Nanobody variants against an acylphosphatase

The target is an acylphosphatase from Lactobacillales.

Target sequence: MKNYKIIVFGTVQGVGFRYTTKAIADNMGIKGIVRNQSDGTVYIEAQGNSLLLSQFISSIKAPKNPFAKVTKIDVSEIPVKTYNDFSVTY

Starting nanobody sequence: EVQLVESGGGVVQPGRSLRLSCAASGFTLSESDMHWVRQAPGKGLEWIGNIFPKDMEVYNPSLKSLVTISRDDSTNTLYLQMNSLRAEDTAIYYCARAESYAAPFEYWGKGTLVTVSS

Folding the sequences together gives this model.
């Protein structure tokens, strides 16, 4: 069980990226959060086993949304938390 | 036919470095989302890192300082450089091509065994 802080750079705000991310997480059974940040990035916490999280990262990078472009992803480990679901937060 | 063949494994002393290779055929490596994954004895699969088209790399944070993924487009070969090897790095190492989030790694190699031992 790992918890990753994931910072997504690119054209990722105002293009439905957070809701696409939630759909992917719900389909994979990943718990956590996603929100926009004031610097234009998207902040994600995603909790699962490391292989599942690698597949999650691949999925959010993939250009399934023609209006979103991911140019960089930063990943770091954070302490495991209790989540009930994967939610879009403010 | 898509094939992935890992090589470069073997017995290596702690503290040494090792470079693994993954020869790809049947597809263009530079256009694919490629992963390195390992499985230590008695453990589940552990993600090492991804390399995406246009050389975007994302690593497992616990391994980021020890590993580097690269590829040679002219030979269609993926590489994993591992440094400062420890006994806990003993594992079978696989390269894999990701298809989509709905289908996990569909194409894998047979793996190459790395044993880190004195």
């Amino acid at each position: 069980m790992k918890n990753y802080k994931i910072i997504v750079f690119g054209t990722v705000q105002g293009v439905g990226f957070r809701y696409t991310t939630k759909a992917i997480a719900d389909n994979m059974g990943i718990k956590g959060i996603v929100r926009n940040q004031s610097d234009g990035t998207v902040y994600i916490e995603a909790q699962g086993n490391s292989l599942l999280l690698s597949q999650f990262i691949s999925s959010i990078k993939a250009p399934k949304n023609p209006f979103a472009k991911v140019t960089k992803i930063d990943v770091s480990e954070i302490p495991v938390k209790t989540y009930n679901d994967f939610s879009v937060t403010y | 036919e898509v094939q992935l063949v890992e090589s470069g494994g073997g017995v290596v002393q702690p503290g040494r470095s090792l470079r693994l290779s993954c020869a790809a055929s049947g597809f263009t490596l530079s256009e694919s989302d490629m992963h390195w994954v390992r499985q230590a004895p008695g453990k589940g699969l552990e993600w090492i890192g991804n390399i995406f088209p246009k050389d975007m790399e994302v690593y497992n944070p616990s391994l980021k300082s020890l590993v580097t993924i690269s590829r040679d487009d002219s030979t269609n070969t993926l590489y994993l450089q591992m440094n400062s090897l420890r006994a806990e790095d003993t594992a079978i190492y696989y390269c894999a091509r990701a298809e989509s989030y709905a289908a996990p790694f569909e194409y894998w190699g047979k793996g190459t065994l790395v044993t880190v031992s004195s």

All structures and binding effects here are computed rather than measured.

Is the Met56Glu variant, numbered sequentially along the chain, predicted to be a stronger or weaker binder than the starting design? Weaker. Met56, in the binder's CDR2 loop, rests against target Lys61 and Ile73, whereas the variant cannot be placed reliably. Glutamate could in principle pair with lysine, but this patch seems to prefer a nonpolar partner. The starting design remains the incumbent, the best so far and the basis for the next variant.

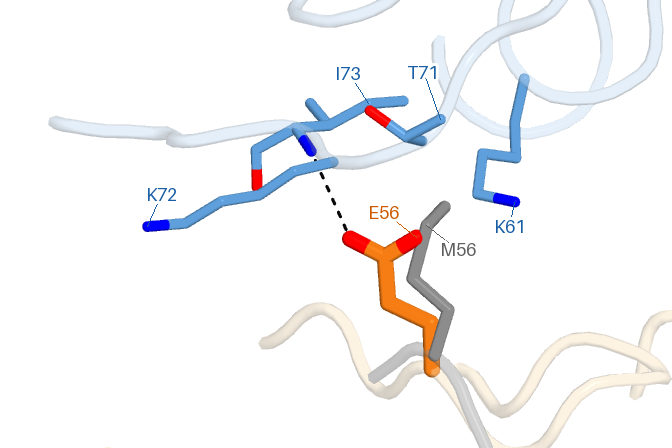
Met56Glu is shown with the old side chain in gray, the new one in orange, and target Lys61, Thr71, Lys72 and Ile73 in blue. These views use one predicted model apiece and draw its polar contacts as dashes; only those that persist from model to model count as bonds in the text.

Could Phe52Leu cost the binder some of its grip on the target? Yes, the predicted grip loosens sharply. The ring of Phe52, also in CDR2, lies against target Ser58 and Lys61, and with leucine no dependable binding arrangement emerges. Leucine is hydrophobic too, but smaller and branched, which suggests that shape matters here.

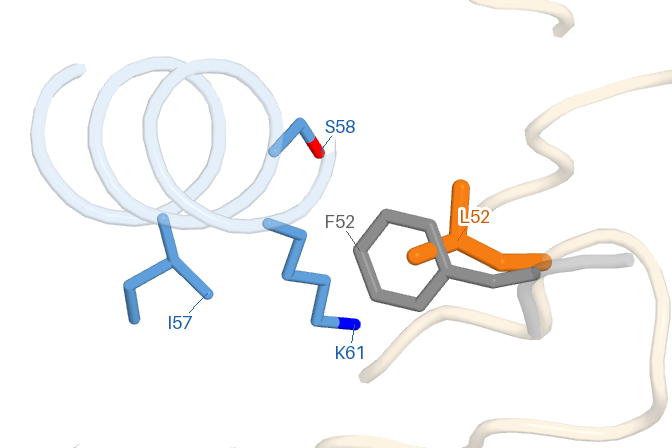
Phe52Leu is shown beside target Ile57, Ser58 and Lys61.

True or false: with Phe52Tyr, the binder is no longer expected to bind as well as the incumbent. True; predicted binding is far poorer. Tyrosine keeps the ring that meets target Ser58 and Lys61, yet the binder's placement becomes uncertain. The added hydroxyl may lack room or a hydrogen-bonding partner.

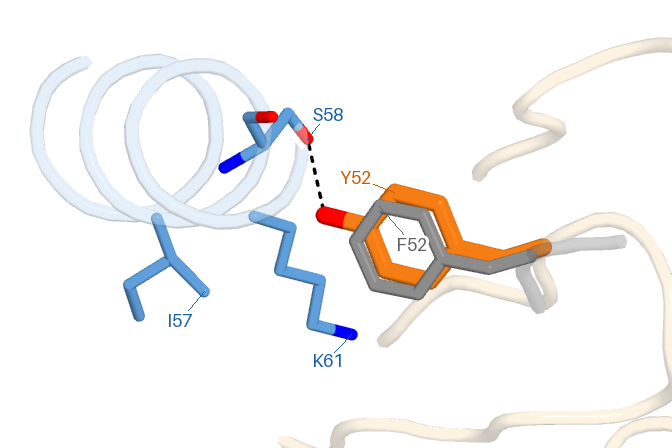
Phe52Tyr appears with target Ile57, Ser58 and Lys61.

May I ask whether Phe52Ser is bad news for predicted binding? Yes, it is, though less so than leucine or tyrosine. Serine is too small to replace the ring against target Ser58 and Lys61, and no convincing complex results. The contacts do not explain why it does less harm than the closer mimics.

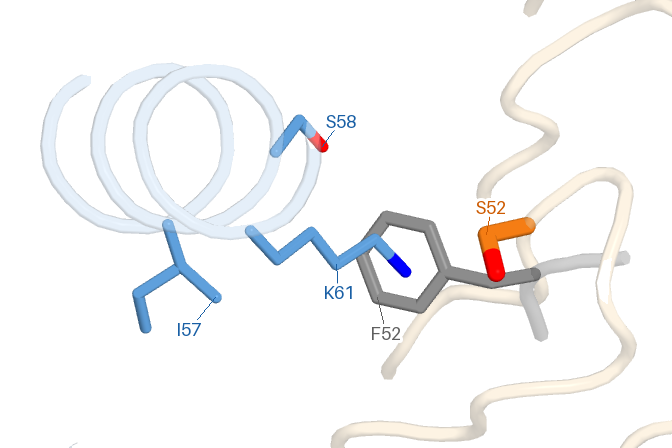
Target Ile57, Ser58 and Lys61 are drawn around Phe52Ser.

Is Ser32Tyr + Met56Leu modelled as a stronger or weaker binder than the incumbent? Much weaker. Binder Ser32, in CDR1, has no lasting contact with the target, while Met56 touches target Lys61 and Ile73. The variant's own contacts are uncertain. Leucine may fit that patch poorly, or tyrosine may crowd CDR1, but neither substitution is tested alone.

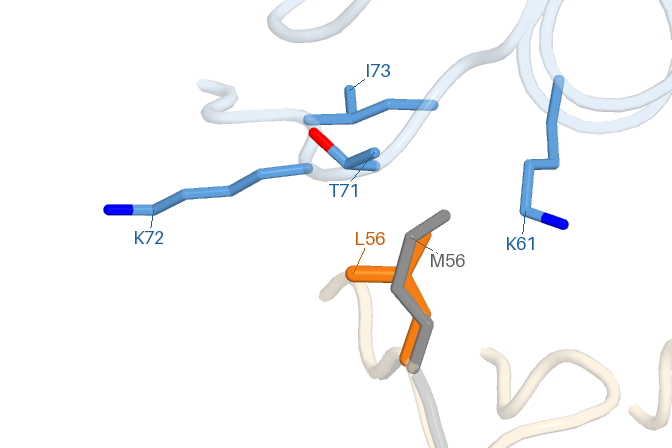
Met56Leu is shown near target Lys61, Thr71, Lys72 and Ile73.

Could Pro104Ile loosen the binder's hold? No, the computed hold stays about as before. Proline at this CDR3 position only grazes target Gln55, and so does isoleucine, so extra nonpolar bulk apparently finds little to cover. A hydrogen bond from binder Asn50 to target Ser58 disappears at no evident cost. The incumbent keeps its proline.

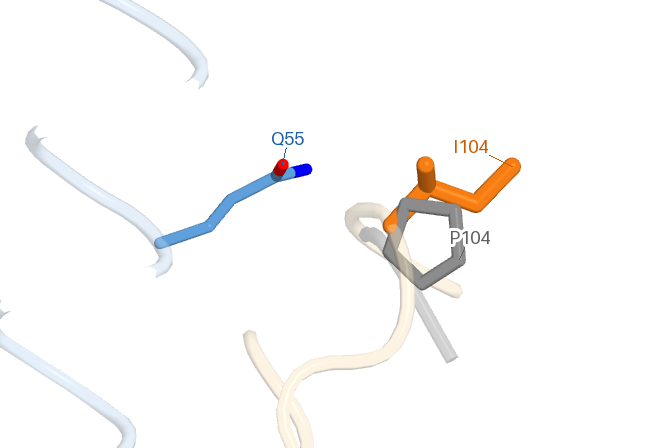
Pro104Ile is drawn with target Gln55.

True or false: Val58Pro + Tyr101Trp leaves predicted binding below the incumbent's. True, and by a wide margin. In the incumbent, Val58 sits against target Ile57, and Tyr101 against target Ser59 and Lys64. The variant has no trustworthy placement. Proline could distort the CDR2 backbone, or tryptophan could be too bulky in CDR3, and the two effects cannot be separated.

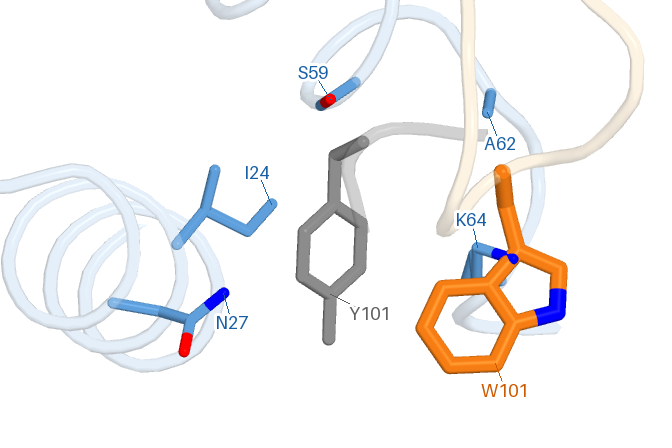
Tyr101Trp, laid onto the earlier design's pose, appears with target Ile24, Asn27, Ser59, Ala62 and Lys64.

Would you say that Met56Glu + Pro104Gly is bad news for binding? Yes, the prediction is very bad news. Binder Met56's contacts with target Lys61 and Ile73, and Pro104's brush with target Gln55, give way to an ill-defined complex. Met56Glu alone costs less, so glycine probably adds to the damage, perhaps by making CDR3 more flexible.

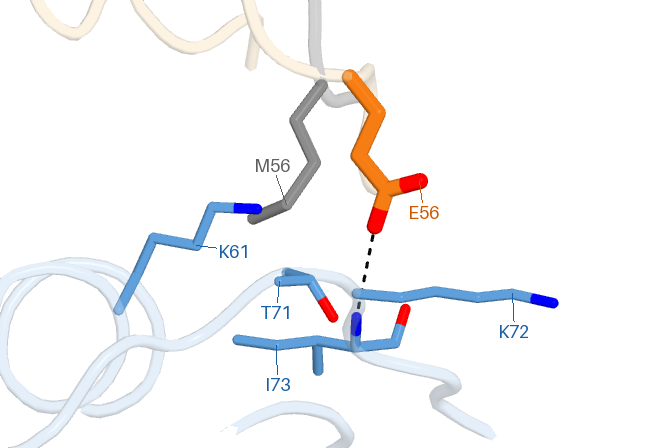
Met56Glu appears beside target Lys61, Thr71, Lys72 and Ile73.

Does Phe52Met make a stronger or weaker binder than the incumbent? A far weaker one, by prediction, with no clear position on the target. Methionine is nonpolar and adaptable, but its flexible chain presumably cannot reproduce the flat face that phenylalanine offers target Ser58 and Lys61.

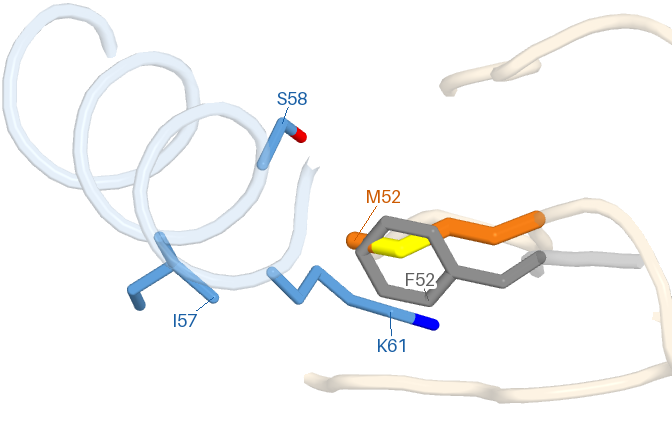
Phe52Met is shown with target Ile57, Ser58 and Lys61.

Might Phe52Asn cost the binder some grip? Yes, the modelled grip slackens greatly. A small polar amide replaces the ring against target Ser58 and Lys61, and the new contacts cannot be assigned with confidence. With aliphatic, polar and hydroxylated aromatic replacements all falling short, this site appears to need both the shape and the nonpolar character of phenylalanine.

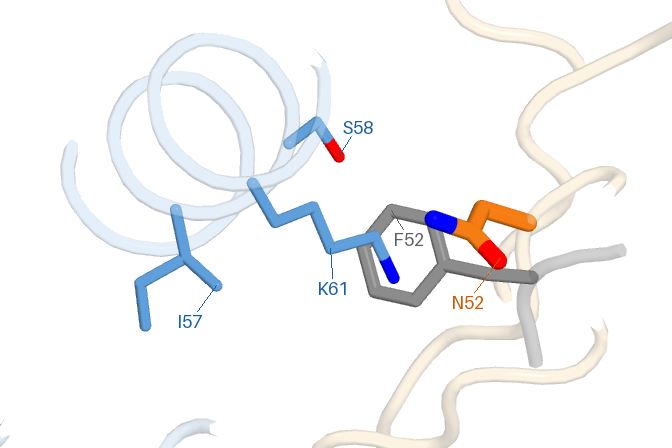
Phe52Asn is drawn next to target Ile57, Ser58 and Lys61.

True or false: with Met56Phe, the binder no longer matches the incumbent in predicted binding. False; it is expected to bind far better. Phe56 keeps the contacts with target Lys61 and Ile73 and adds Thr71 and Lys72 on the target's strand. Binder Asp55 also gains a salt bridge to target Lys61, while binder Asn50 loses its hydrogen bond to target Ser58. The broad ring probably fills the space between helix and strand more completely than methionine. This variant becomes the incumbent.

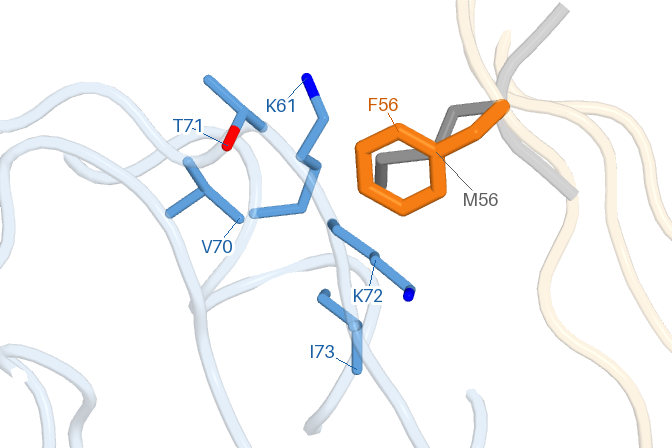
Met56Phe is shown among target Lys61, Val70, Thr71, Lys72 and Ile73.

If you don't mind my asking, is Tyr59Ile bad news for computed binding? Yes, very bad. Binder Tyr59 only skims target Val75, and isoleucine makes no consistent contact, although binder Lys64 gains a hydrogen bond to that valine's backbone. These changes do not account for so large a loss. Tyrosine may help support the binder's own structure, and it stays.

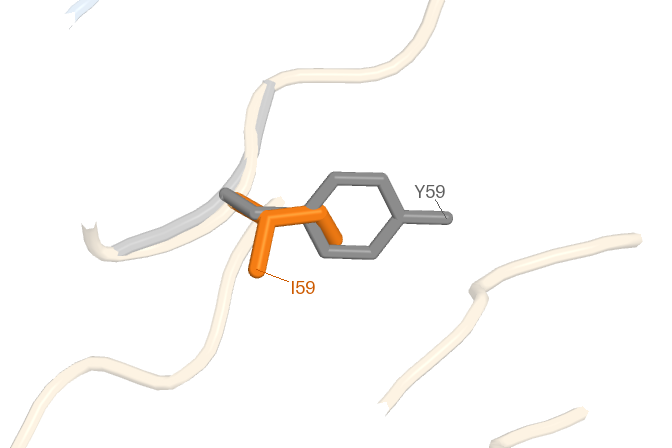
Tyr59Ile is shown with no target residue close enough to be drawn.

Is the Pro104Arg variant expected to be a stronger or weaker binder than the incumbent? Stronger. Arginine, like proline, makes only glancing contact with target Gln55, but the backbone of binder Ala103 now hydrogen-bonds to that residue. The benefit may therefore come through the shape of the loop. Simply removing proline seems insufficient, since isoleucine brings no gain in the starting design. Arg104 joins Phe56 in the incumbent.

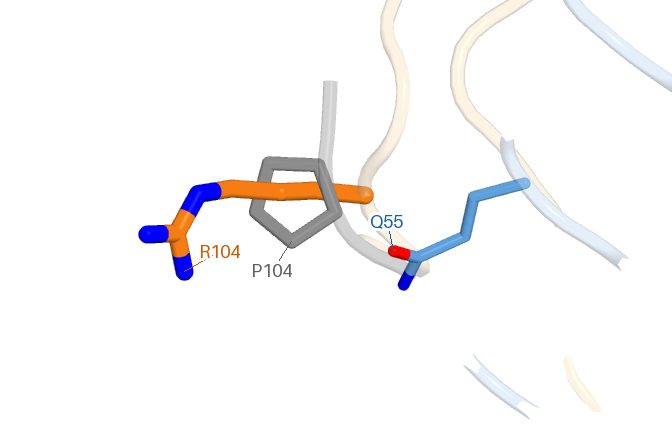
Pro104Arg appears alongside target Gln55.

Could Asp33Tyr weaken the binder's hold on the target? Yes, the predicted hold loosens. Asp33, in CDR1, hydrogen-bonds to target Ser58. Tyrosine gives up that bond and leans on target Ala62, which binder Tyr101 now touches as well. The added packing apparently does not make up for losing a short, well-placed hydrogen-bond acceptor, and Asp33 is retained.

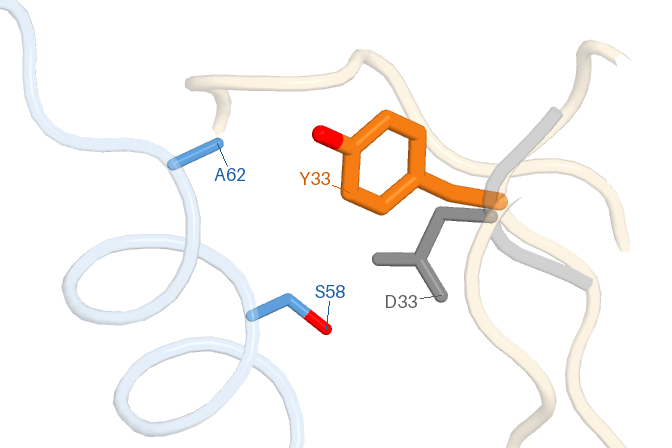
Asp33Tyr is drawn with target Ser58 and Ala62.

True or false: with Ala103Glu, the binder falls short of the incumbent. True, it is predicted to bind less well. Binder Ala103 touches target Met28 and hydrogen-bonds through its backbone to target Gln55. Glutamate keeps the first contact but trades the second for a hydrogen bond to target Asn27. Elsewhere, binder His35 and Phe105 gain contacts with target Ser54 and Gln55 respectively, while binder Trp47 loses its packing against target Ser50. The longer, charged side chain may shift how the binder sits. Ala103 stays.

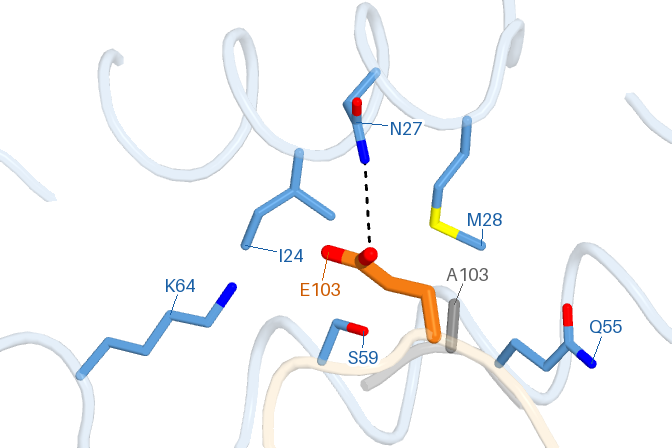
Ala103Glu is shown amid target Ile24, Asn27, Met28, Gln55, Ser59 and Lys64.

May I ask whether Ala102Ser + Phe105Leu is bad news for predicted binding? No, it's good news. Binder Ala102 has no stable contact, whereas Ser102 forms a backbone hydrogen bond to target Gln55. Binder Ala103 gives up its own such bond and settles against target Gln55 and Ser58. Binder Leu105 only brushes target Leu51, against which Phe105 rests. CDR3 seems to sit better along the helix, though neither substitution can be credited alone. Both are carried forward.

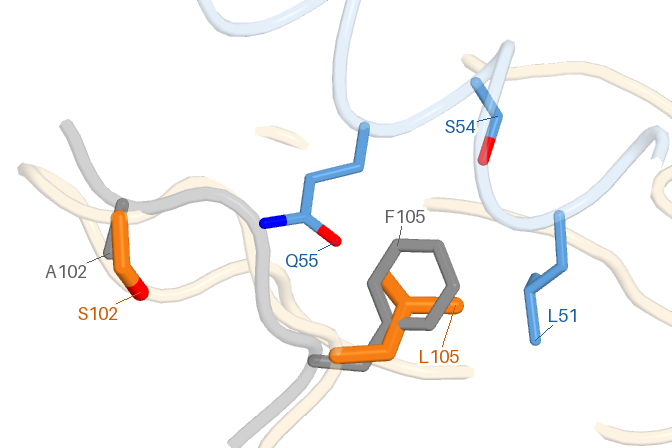
Ala102Ser + Phe105Leu is shown with target Leu51, Ser54 and Gln55.

The best design overall carries Met56Phe + Ala102Ser + Pro104Arg + Phe105Leu. It is predicted to bind far better than the starting design, and its interface is modelled with confidence.

Final sequence: EVQLVESGGGVVQPGRSLRLSCAASGFTLSESDMHWVRQAPGKGLEWIGNIFPKDFEVYNPSLKSLVTISRDDSTNTLYLQMNSLRAEDTAIYYCARAESYSARLEYWGKGTLVTVSS

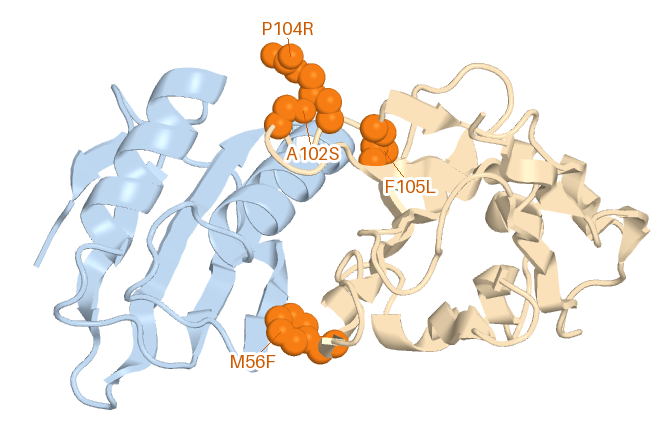
The whole final complex is shown with the target in pale blue, the binder in pale orange, and side chains that differ from the start as orange spheres.

The predictions favor a binder that covers the target helix from Ser50 to Lys61 and the neighboring strand. In CDR2, they call for phenylalanine at both 52 and 56, against target Lys61, with binder Asp55 pairing with that lysine's charge. Binder Asp33 and His35 supply polar partners for target Ser58. The framework adds nonpolar contacts, although no variant tests them: Val37, Leu45 and Trp47 gather around target Leu51, and binder Pro61 meets target Tyr4 and Val75 to Glu77. In CDR3, the predictions favor a small Ala103, arginine at 104, and Ser102 together with Leu105, leaving the backbone able to hydrogen-bond to target Gln55.

They disfavor replacing binder Phe52, even with tyrosine, putting glutamate at 56 or 103, exchanging Asp33 for a bulky ring, and swapping Tyr59 for isoleucine despite its slight contact. The pairs Ser32Tyr + Met56Leu and Val58Pro + Tyr101Trp are also predicted to be costly.